Recognition of a CBS domain-containing protein by a minibinder

A site that mixes nonpolar helical surfaces with charged side chains and exposed loop backbone sets a binder two tasks: to exclude water from the hydrocarbon, and to compensate any polar group that loses its water in the process. A CBS domain-containing protein from Bacteroidota posed this problem for a minibinder of 66 residues.

Target sequence, possibly one domain of the full protein: MNRKSKVSEIMAEKLIVADSHNSFTQIMDFFTRSKIHHLPITQNNKIIGIVSLSDVIRYLGRVLEEGKTTSISEISSGFSLDSVMTKNPYCLKTTDTIESAFEEISKGGFHALPIIKDDETLVGIVTAIDLVRWYDQMM

Starting binder sequence: MLITPGMTREEVKEVLKKSKKIKEEDIDIVANLYFQLVGKNPDGTQASPEVKELLRFLFKSLGLIK

Predicted starting complex, target first:
């Protein structure tokens, strides 16, 4: 495998995704059980956003600052994926190269890249950790 | 770098800055969350046990505490 190889060769294909109907508790369950750090958000099978553990902790910081004794119930009732997620994340196509993924990650601000088909269907994700592992194997 | 017990607010903020997992604008808010987790805010505020468990998960998962 080399840098001109396609991202589809290293991407995670068994995706956990969420949509705007998922509750806070369901979102946290996805992070907890699967040990993922980035959760793609979809609508009509198309990627519309991504939520990281950093986004969740930022949300909690704002909620707890406003209310000194906030319950899980109150956190959940005020939660909205739309308000917490990074909208319109940069995506790669299945035909894009691993080199392209490195270029986008190295620009900063992204730790995970959704992979889509030409019809914009989400089919995978590549994380900065995936790229580090690939690079380590090339040594 | 990890946040450890006994760190001051400024020391916690430095760890958060160096981790590069927390945006600069969110450093103060996340530091407040840490002190709610450990129950050492000057005003006596702290998270409920249920919320502390969630905070502990998040801080551990982000590699900020052991």
């Amino acid at each position: 495998m080399n840098r001109k190889s396609k991202v589809s060769e290293i991407m995670a294909e068994k995706l956990i995704v969420a949509d705007s109907h998922n509750s806070f508790t369901q979102i946290m369950d996805f992070f907890t059980r699967s040990k993922i750090h980035h959760l793609p958000i979809t609508q009509n099978n198309k990627i519309i956003g991504i939520v990281s553990l950093s986004d969740v902790i930022r949300y909690l910081g704002r909620v707890l600052e406003e209310g000194k004794t906030t319950s899980i119930s109150e956190i959940s009732s005020g939660f909205s994926l739309d308000s917490v997620m990074t909208k319109n994340p940069y995506c790669l196509k299945t035909t894009d190269t691993i080199e392209s993924a490195f270029e986008e990650i190295s620009k900063g601000g992204f730790h995970a890249l959704p992979i889509i088909k030409d019809d914009e269907t989400l089919v995978g994700i590549v994380t900065a950790i995936d790229l580090v592992r690939w690079y380590d194997q090339m040594m | 770098m990890l946040i450890t017990p006994g760190m001051t607010r400024e020391e916690v903020k430095e760890v958060l800055k160096k981790s590069k997992k927390i945006k600069e604008e969110d450093i103060d808010i996340v530091a407040n969350l840490y002190f709610q987790l450990v129950g050492k805010n000057p005003d006596g505020t702290q998270a409920s046990p249920e919320v502390k468990e969630l905070l502990r998960f998040l801080f551990k998962s982000l590699g900020l505490i052991k």

All structures and binding outcomes described here were predicted by computation, and none was measured. In the starting model, the binder met the target mainly through its second and third helices. Each trial introduced one or more binder mutations into the working design, meaning the best design up to that point.

1. Gly6Asp, Asp26Glu and Ser61Gln were made together. In the binder, loop residue Gly6 had no lasting contact, Asp26 in helix 2 formed a salt bridge with target Arg58, and Ser61 in helix 3 grazed target His37 and Leu53. Taken together, the mutations appeared to disfavor predicted binding and were dropped. The variant could not be placed reliably. A longer acid may have fitted the salt bridge poorly, but no mutation could be singled out.

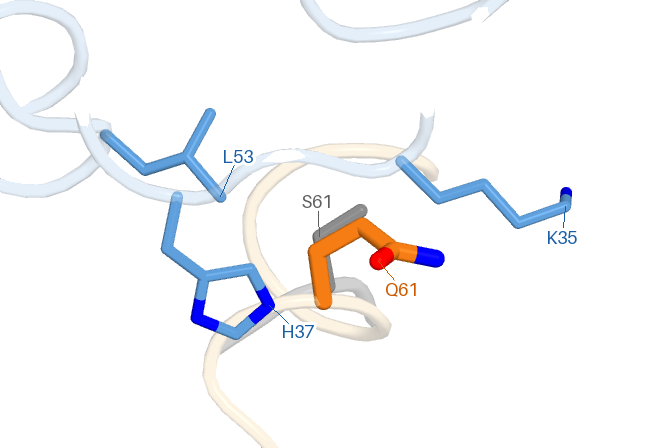
Ser61Gln near target Lys35, His37 and Leu53, with the old side chain in gray, the new one in orange and target residues in blue. Throughout, dashed lines are the polar contacts of just the one model drawn; the text counts only contacts that most of the models share.

2. Thr45Tyr replaced a loop residue that had no regular partner on the target. Computationally, the binder carrying it bound unfavorably compared with the working design, which was retained. Its position on the target became uncertain, and no lost threonine contact explained the result.

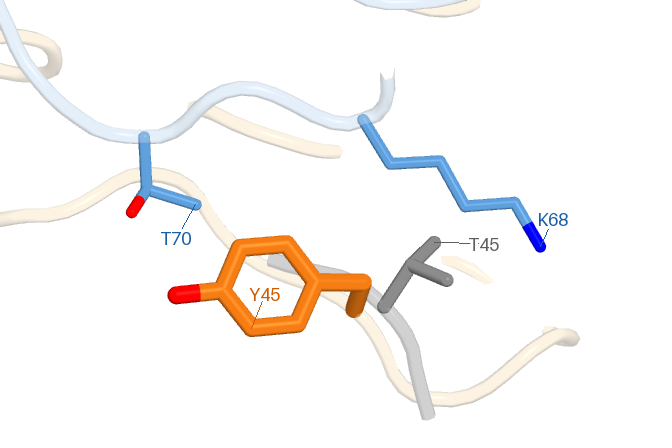
Thr45Tyr beside target Lys68 and Thr70.

3. Phe57Lys put a flexible, charged side chain in place of a helix 3 ring that rested against target Met28, Phe31 and Thr32. The mutation was predicted to strengthen binding and entered the working design. The lysine only brushed target Thr32, but the binder shifted. Its Glu25 gained a salt bridge to target Arg58, its Ser48 a hydrogen bond to the backbone of target Thr70, and its Ser61 a contact with target Thr32. Binder Lys21 lost its backbone hydrogen bond to target Ser54, and binder Ile29 and Leu33 drew back from target Gly61. The gain probably arose from this repositioning.

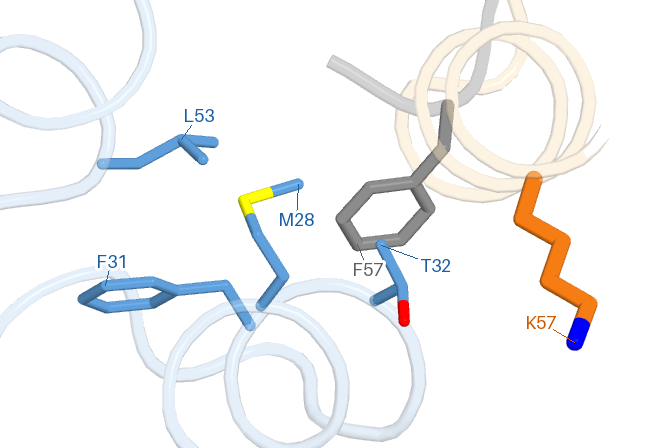
Phe57Lys with target Met28, Phe31, Thr32 and Leu53.

4. Glu25Ile, Ala47Phe and Leu58Ala were combined. Binder Glu25 in helix 2 had paired with target Arg58, Ala47 lay in a binder loop without a stable contact, and binder Leu58 in helix 3 leaned on target Leu53 and Ile57. As a group, the mutations appeared to disfavor predicted binding strongly and were discarded. No dependable arrangement emerged. Removing both an ion pair and nonpolar bulk was a plausible cause, though the effects were not separated.

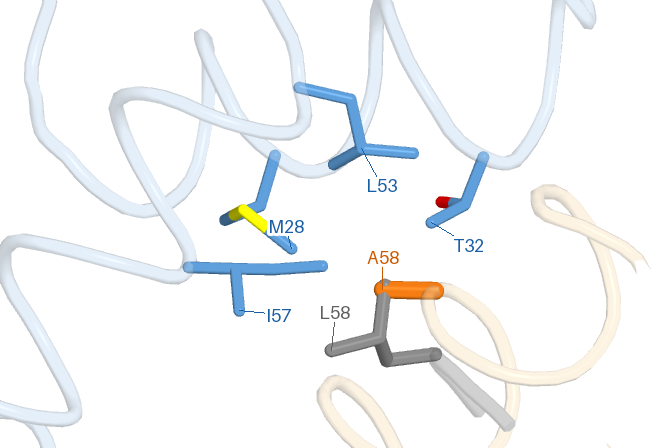
Leu58Ala facing target Met28, Thr32, Leu53 and Ile57.

5. Leu62Val shortened a helix 3 side chain in light contact with target His37 and Leu53. Computationally, this binder bound far less favorably than the working design and was set aside. It lacked a well-defined placement. So small a contact hardly explained the loss, although valine's weaker preference for helices may have contributed.

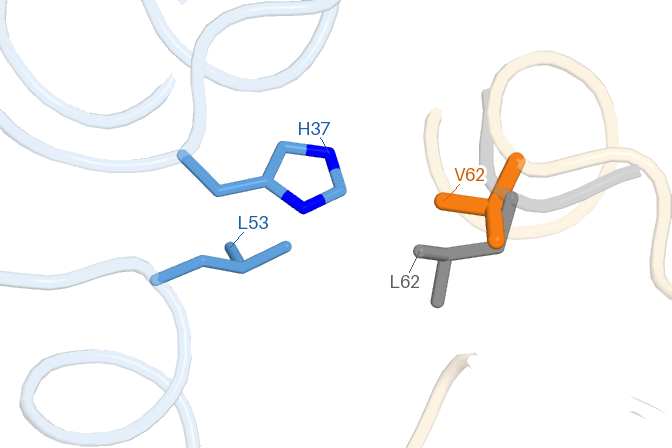
Leu62Val near target His37 and Leu53, with the variant laid onto the earlier design's pose.

6. Glu50Tyr replaced a helix 3 glutamate that lay against target Ile72 and hydrogen-bonded to its backbone. The mutation was predicted to weaken binding greatly and was not kept. The modelled complex was unreliable, but a bulky phenol was probably a poor substitute for a carboxylate beside the target's main chain.

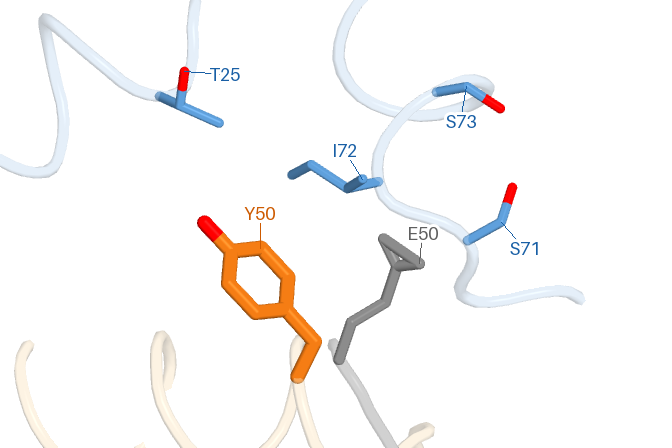
Glu50Tyr with target Thr25, Ser71, Ile72 and Ser73.

7. Leu58Met exchanged the branched side chain resting on target Leu53 and Ile57 for an unbranched one of similar size. Taken on its own, it appeared to disfavor predicted binding strongly, so leucine stayed. No clear binding mode remained. Since methionine is also nonpolar, the result suggested that shape and limited flexibility mattered here.

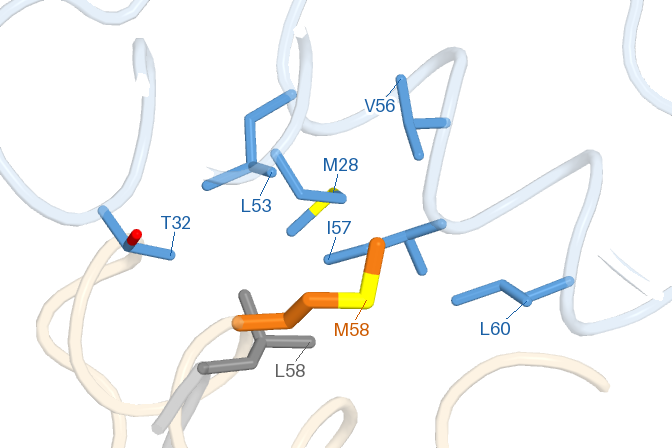
Leu58Met among target Met28, Thr32, Leu53, Val56, Ile57 and Leu60.

8. Glu50Gln converted the carboxylate bonded to the backbone of target Ile72 into a neutral amide. Computationally, the binder carrying it bound unfavorably compared with the working design and was dropped. Glutamine made only glancing contact with target Ile72, without the hydrogen bond. With size nearly unchanged, the loss of charge or of a strong hydrogen-bond acceptor was the likely cause.

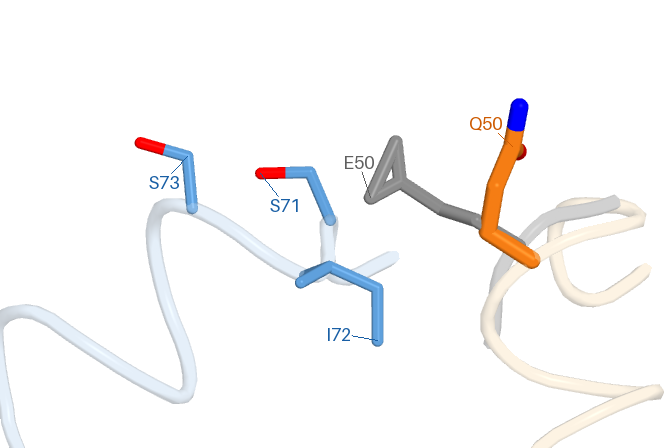
Glu50Gln beside target Ser71, Ile72 and Ser73.

9. Glu50Leu substituted pure hydrocarbon for the same glutamate next to target Ile72. It weakened predicted binding greatly, and glutamate was retained. The binder could no longer be positioned with confidence. Alongside tyrosine and glutamine, this suggested that the position favored a polar group, preferably an acid, despite its nonpolar neighbor.

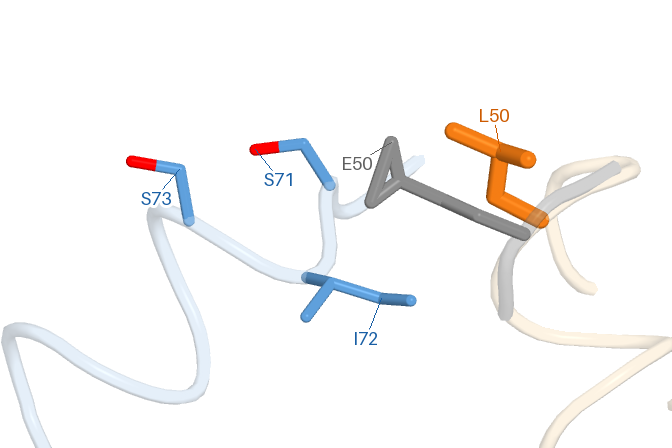
Leucine from Glu50Leu shown with target Ser71, Ile72 and Ser73.

10. Leu55Met altered a helix 3 residue that only just reached target Leu64. Taken on its own, it appeared to disfavor predicted binding strongly and was rejected. The variant had no trustworthy placement. The original contact did not account for this; the leucine may instead have supported the binder's own fold.

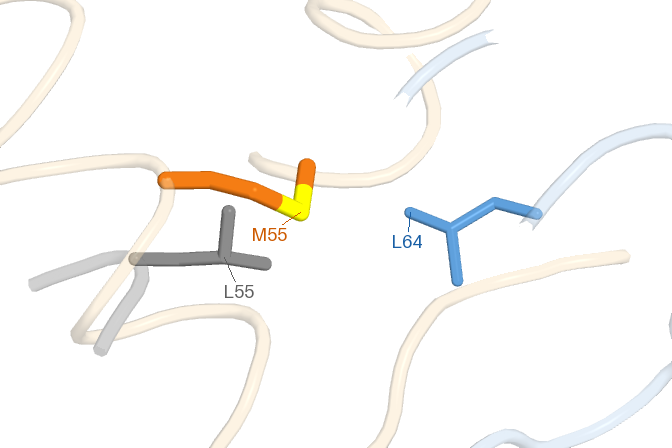
Leu55Met next to target Leu64.

11. Thr45Arg placed a long, cationic side chain at the loop position where threonine made no persistent contact. Computationally, this binder bound favorably compared with the working design and replaced it. Binder Arg45 hydrogen-bonded to the backbone of target Leu64, Glu65 and Gly67 and lay against that same glutamate and glycine. Helix ends often expose carbonyl oxygens, and arginine probably supplied an array of donors that neither threonine nor tyrosine could match.

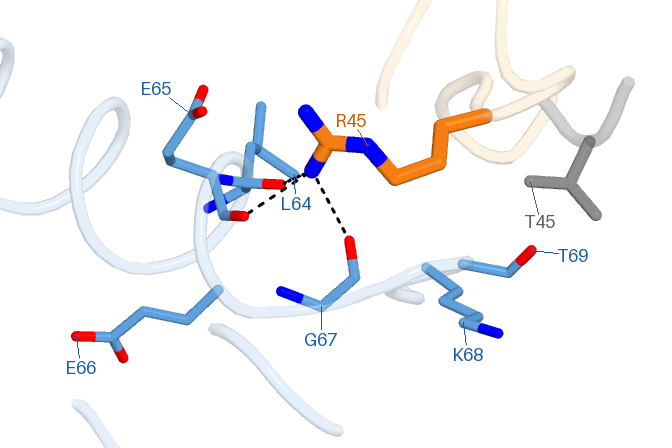
Thr45Arg beside the target segment from Leu64 to Thr69.

12. Arg45Lys, Leu54Gln and Lys57Thr came together. Binder Arg45 had engaged the backbone of target Leu64, Glu65 and Gly67, binder Leu54 in helix 3 covered target Phe24 and Met28, and binder Lys57 grazed target Thr32. The combination was predicted to weaken binding greatly and was discarded. The new lysine bonded only to the backbone of target Glu65, the glutamine skimmed target Thr25, Met28 and Ile72, and the threonine settled against target Thr32. Reduced hydrogen bonding and a polar amide on a nonpolar patch could each have contributed.

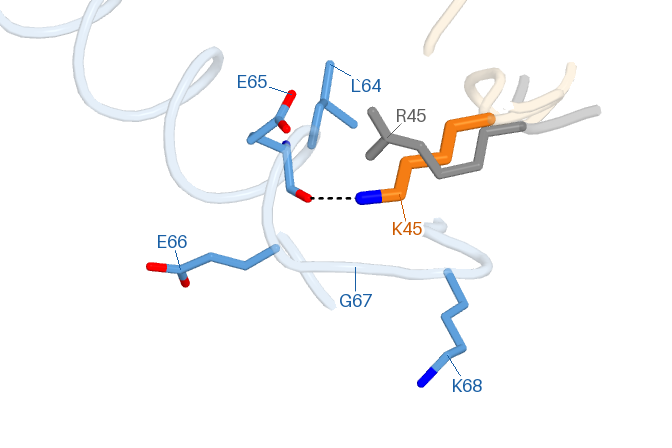
Arg45Lys beside the target segment from Leu64 to Lys68.

13. Glu50Leu, Leu55Arg and Lys57Leu all fell in helix 3. The glutamate had rested on target Ile72, while the leucine and lysine lightly touched target Leu64 and Thr32, respectively. Together, the mutations appeared to disfavor predicted binding strongly, and none was kept. No reliable complex resulted. Glu50Leu had already been damaging alone and might have sufficed here.

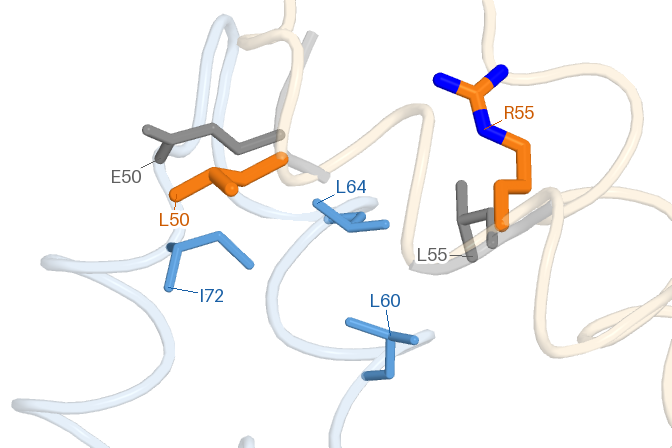
Glu50Leu and Leu55Arg near target Leu60, Leu64 and Ile72, with the variant superposed on the earlier design's pose.

14. Ile29Arg and Lys66Asn accompanied the reversion Lys57Phe. Binder Ile29 in helix 2 had skimmed target Ile57, Arg58 and Gly61, binder Lys57 grazed target Thr32, and the binder's terminal Lys66 had no lasting partner. Computationally, the variant bound more favorably and became the working design. Its Arg29 lay along target Gly61, Arg62 and Glu65, forming a salt bridge with the last. Its Phe57 again covered target Met28, Phe31 and Thr32, while its Asn66 stayed unengaged. Binder Lys21 recovered its backbone bond to target Ser54, and binder Val30 and Leu33 closed onto target Ile57, although binder Val51 and Ser61 lost contact with target Leu64 and Thr32, respectively. The ion pair and restored ring were plausible contributors, but neither was isolated in this trial.

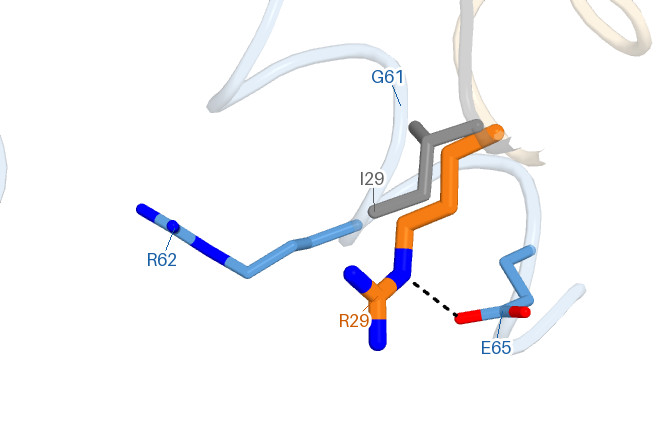
Ile29Arg with target Gly61, Arg62 and Glu65, the old binder laid onto the new pose.

15. Phe57Met removed the ring lying across target Met28, Phe31 and Thr32. It weakened predicted binding greatly, so phenylalanine stayed. Methionine held only target Thr32. Binder Arg29 and Leu58 lost packing against target Glu65 and Val56, respectively, although binder Glu50 regained its bond to the backbone of target Ile72 and binder Val51 met target Leu64. The broad ring seemed important in this arrangement, whereas lysine's earlier advantage had come with a shifted pose and a different surrounding sequence.

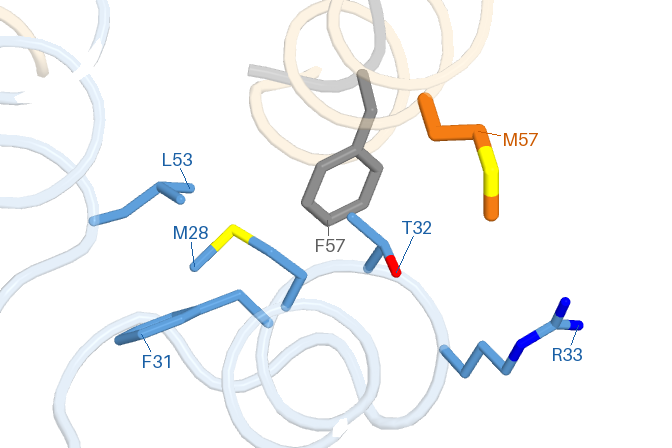
Phe57Met with target Met28, Phe31, Thr32, Arg33 and Leu53.

16. Asp26Gln, Leu33Trp and Ser61His were combined. Binder Asp26 had paired with target Arg58, binder Leu33 in helix 2 nestled among target Ile57, Leu60, Gly61 and Leu64, and binder Ser61 brushed target His37 and Leu53. As a set, they appeared to disfavor predicted binding strongly and were dropped. The binding geometry became uncertain. Crowding by tryptophan or loss of the acid could have been responsible, and histidine could not be excluded.

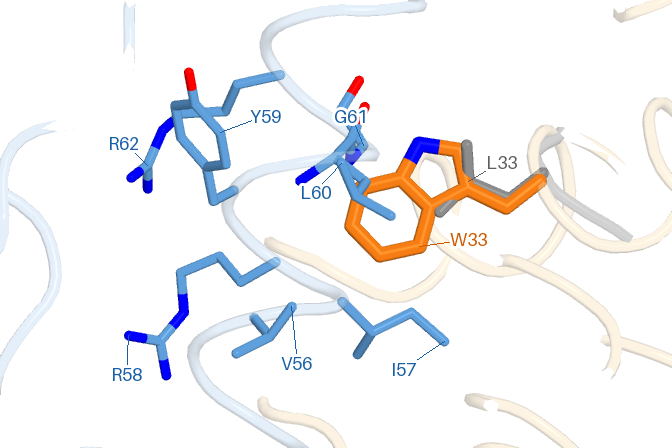
Leu33Trp against target Val56 through Arg62, with the variant laid onto the earlier design's pose.

17. Ser61Glu lengthened and charged the side chain that lightly touched target His37 and Leu53. Computationally, this binder bound comparably to the working design, which was retained. The glutamate hydrogen-bonded to target His37 and rested on target Leu53. The cost of dehydrating and ordering it may have offset those contacts.

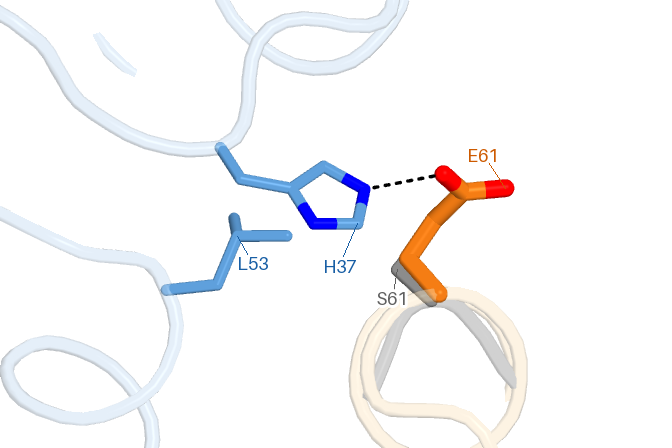
Ser61Glu beside target His37 and Leu53.

18. Ile22Val, Leu33Lys and Leu54Met were made together. Binder loop residue Ile22 had grazed target Ile57. Binder Leu33 covered target Ile57, Leu60, Gly61 and Leu64, and binder Leu54 covered target Phe24, Met28, Leu60 and Ile72. The mutations weakened predicted binding and were not adopted. The binder sat differently, with the lysine salt-bridged to target Asp29, the methionine against target Leu53, Val56 and Ile57, and the valine just reaching target Ile72. A charge in the nonpolar face may have prompted the move, though it was not tested alone.

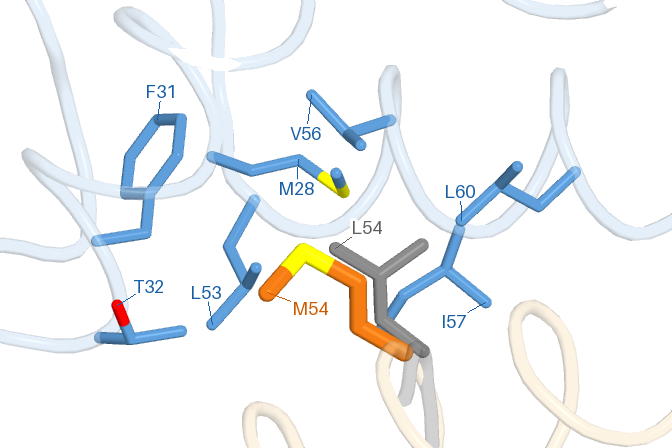
Leu54Met among target Met28, Phe31, Thr32, Leu53, Val56, Ile57 and Leu60, the old binder superposed on the new pose.

19. Ser48Thr added a methyl group to the loop residue that hydrogen-bonded to the backbone of target Thr70. Taken on its own, it appeared to be binding-neutral in the prediction, and serine stayed. The new side chain kept only faint contact with target Thr70, suggesting that the hydrogen bond had contributed little.

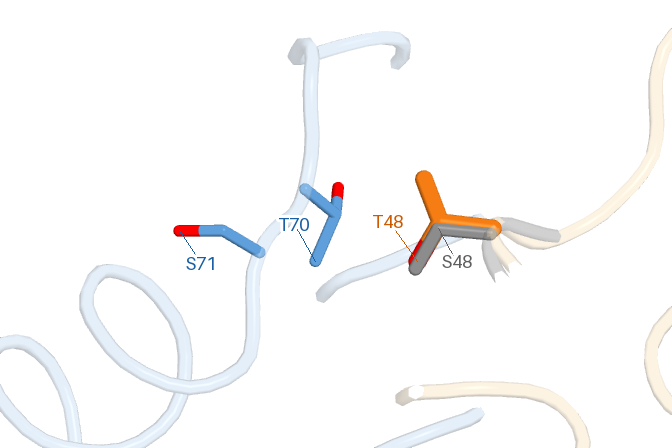
Ser48Thr near target Thr70 and Ser71.

The best design overall came from trial 14. It differed from the start by Ile29Arg, Thr45Arg and Lys66Asn, had a confidently modelled interface, and was predicted to bind far more favorably.

Final binder sequence: MLITPGMTREEVKEVLKKSKKIKEEDIDRVANLYFQLVGKNPDGRQASPEVKELLRFLFKSLGLIN

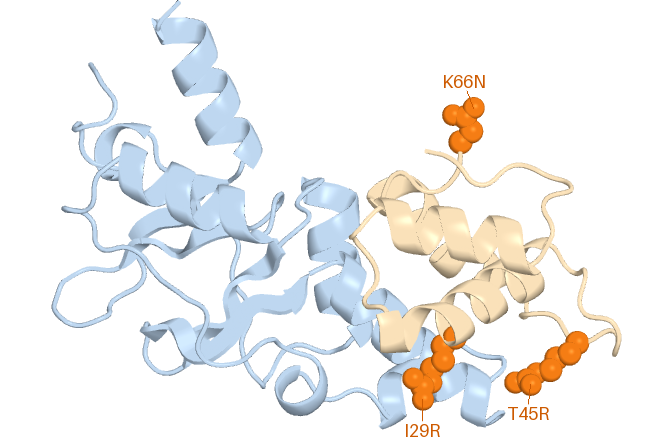
The whole final complex, with the target in pale blue, the binder in pale orange and the side chains from Ile29Arg, Thr45Arg and Lys66Asn as orange spheres.

The predictions favored a closely fitted nonpolar center. Binder Leu33, Leu54, Leu58 and Leu62, supported by Val30 and Phe59, covered a target surface that included Phe24, Met28, Leu53, Ile57 and Leu60. Leucine was preferred even over similar residues at binder positions 58 and 62, as it was at the scarcely contacting position 55. At binder position 57, the final arrangement favored an aromatic ring over methionine, although lysine had served in a shifted pose.

Around that center, the predictions favored arginine at binder position 45, reaching the target backbone at Leu64, and glutamate at binder position 50, beside target Ile72, even though its hydrogen bond did not persist. Binder Asp26 and Arg29 complemented target Arg58 and Glu65, respectively, but neither was varied alone. Gaining a hydrogen bond at binder position 61 or losing one at 48 made little computed difference. The clearest changes to avoid were reshaping the helix 3 leucines and removing the acid at binder position 50. Polar or oversized side chains in the nonpolar center also appeared unfavorable, on the weaker evidence of combined mutations.